Side-chain changes in a nanobody against a cyanobacterial DUF1795 protein

Our target is a DUF1795 domain-containing protein from unclassified Cyanobacteriota, possibly just one domain of it. The site spans strands, loops and a helical stretch, mixing acidic side chains with hydrophobic patches.

Target sequence: MGPVSAPENWQVEPCVNDVLLCVEANGELMGTVERFSYPVSEVNLPEIPTPGAEREFLQAWVADHYGTIERDRTMADPNLTFTSEPPQDIAVGSLPGLRYGYTVTHPNGALFDRGIGYVATDGDQVYVFVTGVISGDPTGSFSDEAAVEAFAPHLDTIIQGLQL

Starting nanobody: QVQLVESGGGLVQAGGSLRLSCAASGSLEDYRLTGWYRQAPGKQRELVAAITVRGKTNYADSVKGRFTLSRDNAKNTVYLQMNSLKPEDTAVYYCNVMNSLSYWGQGTQVTVSS

Every structure and every effect on binding here comes from a computer model, not from measurement. Numbering runs sequentially along each chain, without an antibody scheme, and residues are the nanobody's unless assigned to the target.

At the start, Asp30 in CDR1 hydrogen-bonds to target Asn17. In CDR2, Arg54 forms salt bridges with target Glu13 and Glu24. In CDR3, Ser100 hydrogen-bonds to target Glu34 and Arg73.

1. We begin with Leu33→Asn and Ser100→Ala, and the mutant scores below the starting design. Leu33 rests on target Thr139, and alanine lacks the hydroxyl that Ser100 offers target Glu34. Either loss could matter, but the model cannot place this mutant reliably.

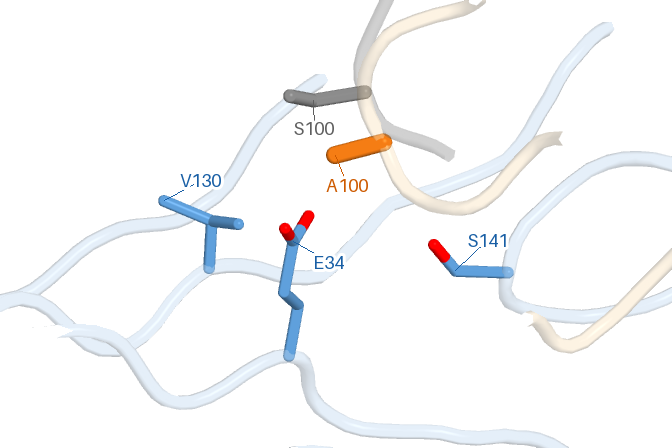
Ser100→Ala, with the old side chain gray, the new one orange, and target Glu34, Val130 and Ser141 blue. The close-ups each come from a single predicted structure, whose polar contacts are dashed; the discussion ignores those that don't recur across predictions.

2. Arg32→Lys, Arg54→Met and Leu101→Val come out behind in the prediction. No dependable structure emerges, though neutral methionine cannot keep Arg54's salt bridges to the target's strands.

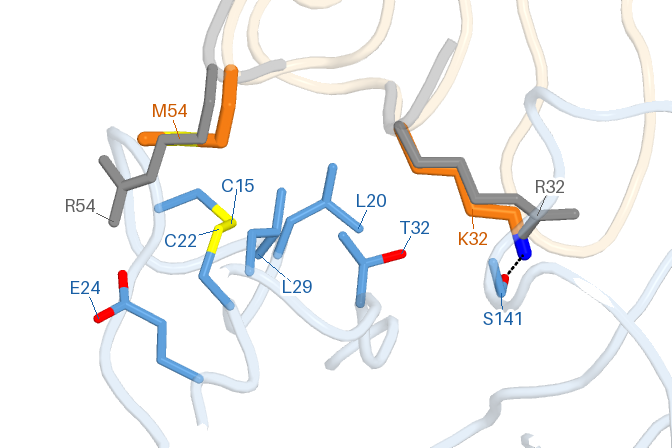
Arg32→Lys and Arg54→Met, with target Leu20, Cys22, Glu24 and Thr32.

3. Next come Tyr31→Trp, Asn58→Phe, Ser100→Arg and Leu101→Arg, which score below the start. All four add bulk, so crowding is possible, but the placement is too uncertain to tell.

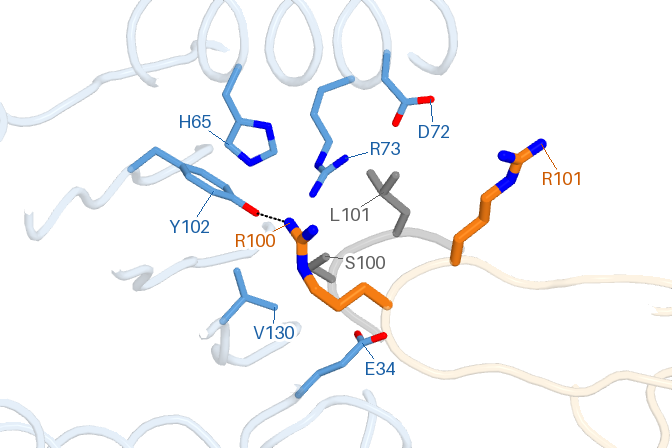
Ser100→Arg and Leu101→Arg, with target Glu34, Asp72 and Arg73.

4. With Tyr31→Asn, Arg54→Lys and Leu101→Arg, the mutant falls behind in the prediction. Lysine keeps the charge at 54 but lacks arginine's broad hydrogen-bonding tip. Without a trustworthy pose, that explanation remains a guess.

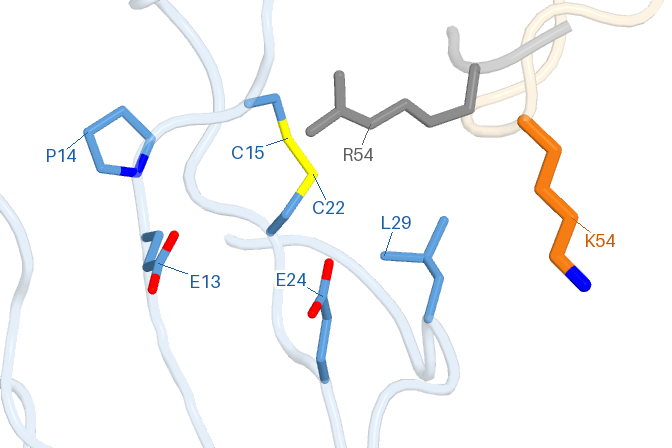
Arg54→Lys, with target Glu13, Cys22 and Glu24.

5. Asp30→Asn, Leu33→Ala, Asn58→Val and Ser100→Tyr come out far ahead in the prediction, making this the current lead. The first three keep their partners. Tyr100 retains the backbone hydrogen bonds and now lies against target Phe36, His65, Ile69 and Val130. Filling that largely hydrophobic pocket between helix and strands plausibly helps, although the changes arrive together, and Arg32 also gains a salt bridge to target Glu34.

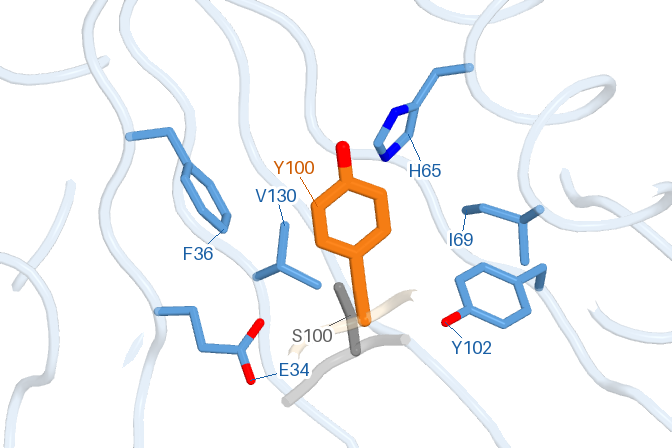
Ser100→Tyr, with target Phe36, His65, Ile69 and Val130.

6. Arg32→Lys, Tyr100→Lys, Leu101→Ile and Ser102→Gly score far below the current lead. The new contacts are uncertain, but trading an aromatic ring for a charge probably suits that pocket poorly, and glycine may loosen CDR3.

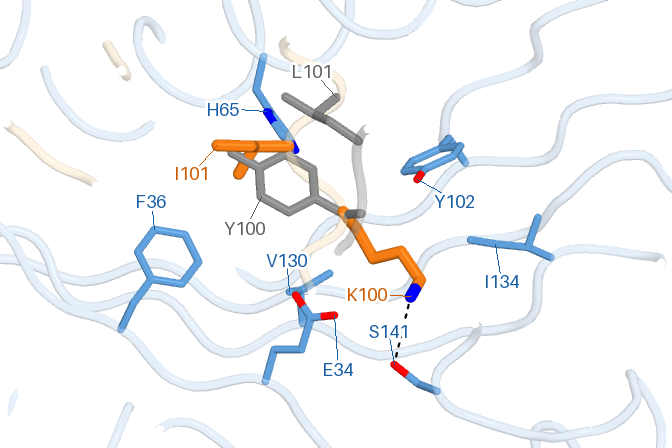
Tyr100→Lys and Leu101→Ile, with target Glu34, Phe36, His65 and Val130.

7. The prediction puts Tyr31→Gly, Arg32→Phe, Thr52→Tyr and Leu101→Asp far behind. The nanobody docks differently: positions 32 and 52 leave target Thr139, with Phe32 meeting target Tyr38, Val43 and Asn44, and Tyr52 meeting target Pro39 and Glu42. In the old pose, Asp101 would face target Asp72, a likely source of repulsion.

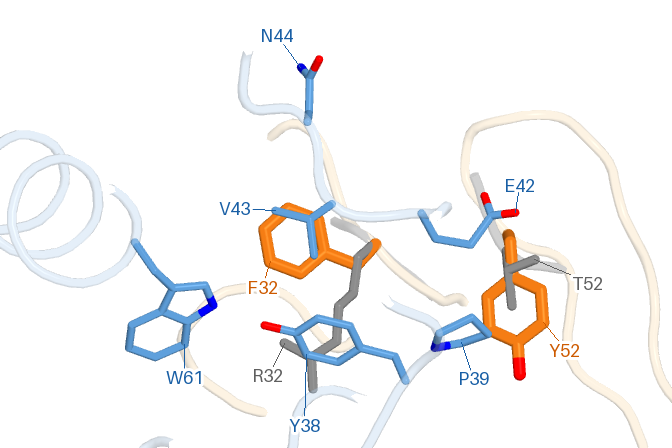
Arg32→Phe and Thr52→Tyr, with the old binder laid onto the new pose beside target Tyr38, Pro39, Glu42 and Val43.

8. Tyr31→Ile, Arg54→Leu and Ser102→Arg score far below the current lead. The pose shifts, Leu54 loses both salt bridges, and Arg102 sits near target Arg73, whereas Ser102 bonds through its backbone to target Asp72. Lost attraction and added repulsion may both contribute.

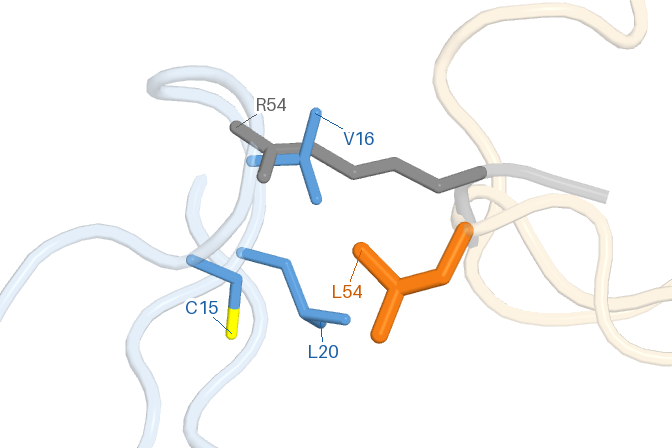
Arg54→Leu, with the old binder laid onto the new pose beside target Cys15, Val16 and Leu20.

9. Now take Ala33→Pro, Arg54→Ser, Asn99→Ser and Ser102→Lys, which come out behind in the prediction. In a different pose, Ser99 hydrogen-bonds to target Glu34, but Pro33 loses hold of target Thr139. Again the salt bridges at 54 vanish and a positive charge at 102 approaches target Arg73, suggesting the same penalties.

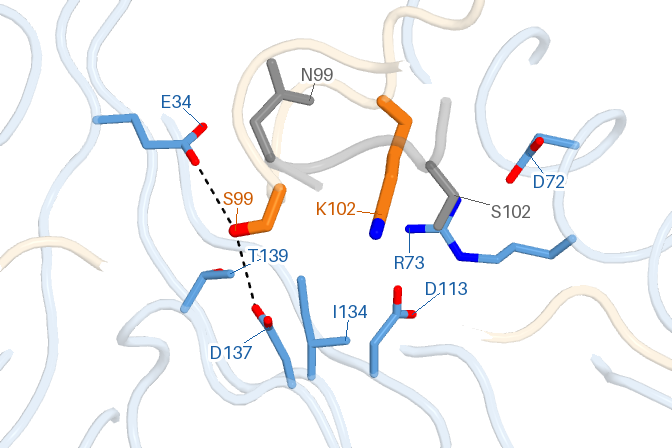
Asn99→Ser and Ser102→Lys, with target Glu34, Asp72 and Arg73.

10. Glu29→Asp and Met98→Arg score above the current lead, and both are carried forward. Position 29 only grazes the target either way. Where Met98 merely brushes target Thr139, Arg98 hydrogen-bonds to it, leans on target Ile134 and forms a salt bridge with target Asp137. A long, positive side chain reaching this acidic loop is the likelier cause.

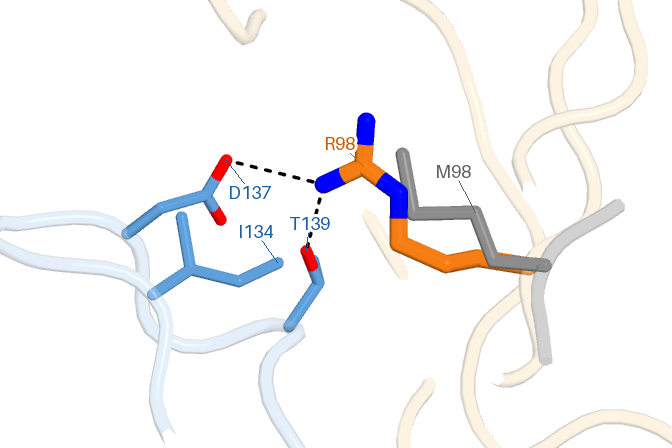
Met98→Arg, with target Ile134, Asp137 and Thr139.

11. With Asp29→Ser, Arg32→Ser and Thr57→Ile, we land far behind in the prediction. Ser29 settles against target Val16, while Ser32 gives up arginine's salt bridge to target Glu34 and its hydrogen bond to the backbone of target Thr139. Those losses may matter. Position 57 makes no lasting contact before or after, so the contacts cannot reveal its role.

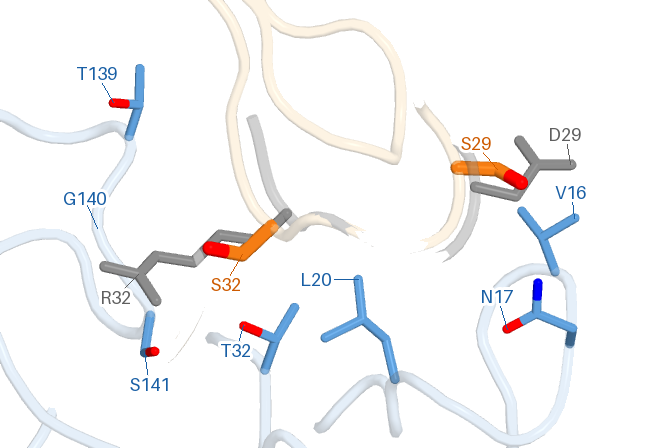
Arg32→Ser and Asp29→Ser, with target Val16, Leu20, Thr32 and Thr139.

12. Asn30→Asp and Tyr100→Ser, both returns to starting residues, score below the current lead. Position 30 keeps its contacts. Ser100 still reaches target Glu34 and Val130 but loses target Phe36, His65 and Ile69, which points to the ring's value, although Arg32 also loses its salt bridge.

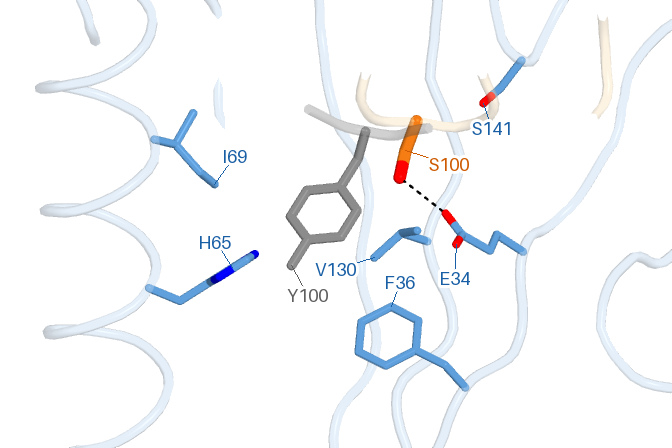
Tyr100→Ser, with target Glu34, Phe36, His65 and Ile69.

13. Tyr31→His, Val58→Leu and Tyr100→Phe come out far behind in the prediction. Contacts at 31 and 58 hold steady. Phe100 sits against target His65, Tyr102 and Val130, without the backbone bonds to target Glu34 and Arg73, and Arg32's salt bridge disappears too. Tyrosine's hydroxyl may help seat the ring, though no specific bond shows this.

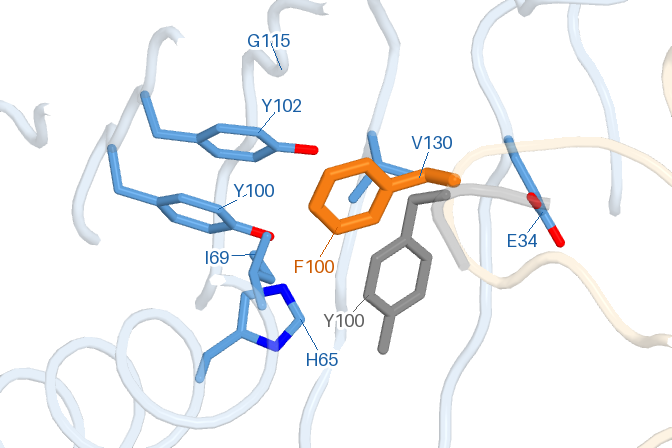
Tyr100→Phe, with target Glu34, His65, Tyr102 and Val130.

14. The mutant carrying Asn30→Gly, Arg54→His and Ser102→Pro scores far below the current lead. We have no reliable pose, but each change threatens a polar contact. Glycine has no side chain for target Asn17, histidine is shorter and mostly neutral, and proline lacks a backbone hydrogen to offer target Asp72.

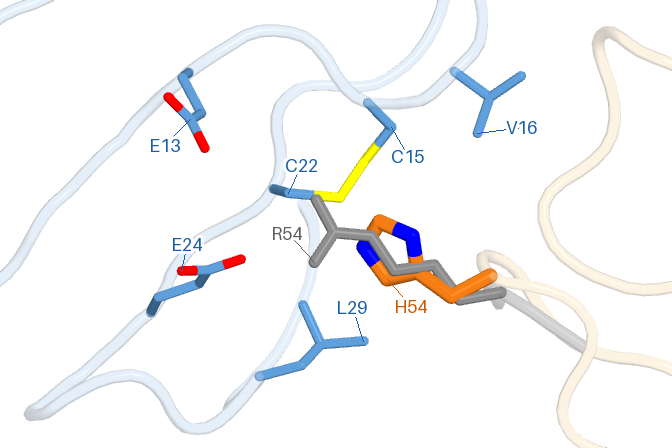
Arg54→His, with target Glu13, Cys22 and Glu24.

15. Arg32→Ser, Ala33→His and Tyr100→Gln finish far behind in the prediction. His33 hydrogen-bonds to target Asp137 and Thr139, and Gln100 to target His65 and Tyr102. These new bonds apparently do not offset the costs, which may include losing the aromatic ring and the bonds from 32 and 100 to target Glu34.

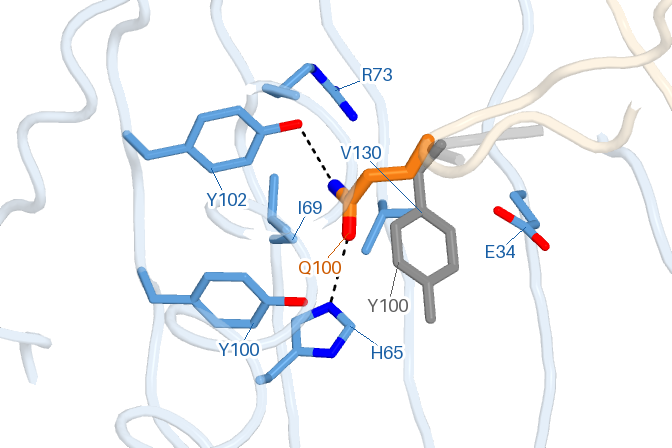
Tyr100→Gln, with target His65, Ile69, Arg73 and Tyr102.

16. Asp29→Ser, Arg32→Ser and Asn99→Ser score above the current lead and are kept. Ser29 rests on target Val16, while Ser32 touches target Thr32 and preserves the bond to the backbone of target Thr139. Position 99 trades contact with target Phe36 for a hydrogen bond to target Glu34, perhaps making up for Arg32's salt bridge. Mutant 11 shares the first two changes, so the difference lies in adding Ser99, keeping Thr57, or both.

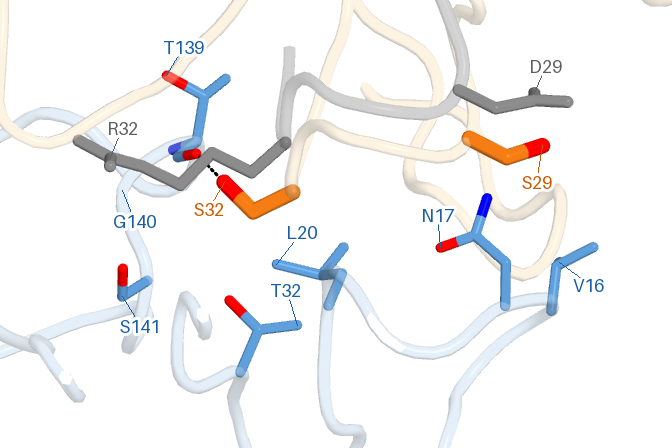
Arg32→Ser and Asp29→Ser, with target Val16, Leu20, Thr32 and Thr139.

Mutant 16 is the best design overall, far ahead of the start in the prediction and with a confidently modelled interface. It carries Glu29→Ser, Asp30→Asn, Arg32→Ser, Leu33→Ala, Asn58→Val, Met98→Arg, Asn99→Ser and Ser100→Tyr.

Final sequence: QVQLVESGGGLVQAGGSLRLSCAASGSLSNYSATGWYRQAPGKQRELVAAITVRGKTVYADSVKGRFTLSRDNAKNTVYLQMNSLKPEDTAVYYCNVRSYLSYWGQGTQVTVSS

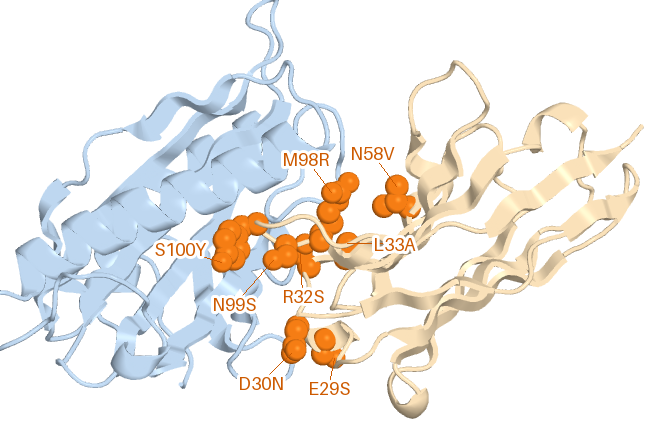
The final complex, with the target pale blue, the nanobody pale orange, and side chains that differ from the start as orange spheres.

So what does this target want? The predictions favor tyrosine at 100, in the pocket lined by target Phe36, His65, Ile69 and Val130. They favor arginine at 54 for target Glu13 and Glu24, and at 98 for target Asp137. Around these sit smaller side chains: Asn30 bonds to target Asn17, Ser99 to target Glu34, and Ser32 and Ala33 meet target Thr139, as do framework Tyr37 and Leu47. Leu101 and Ser102 hold the target's helix at Asp72.

The predictions argue against replacing Arg54, replacing Tyr100 even with phenylalanine, or putting a positive charge at 102 beside target Arg73. Serine at 32 is favored only in the mutant that also has Ser99. Because every mutant combines changes, each of these preferences remains an inference.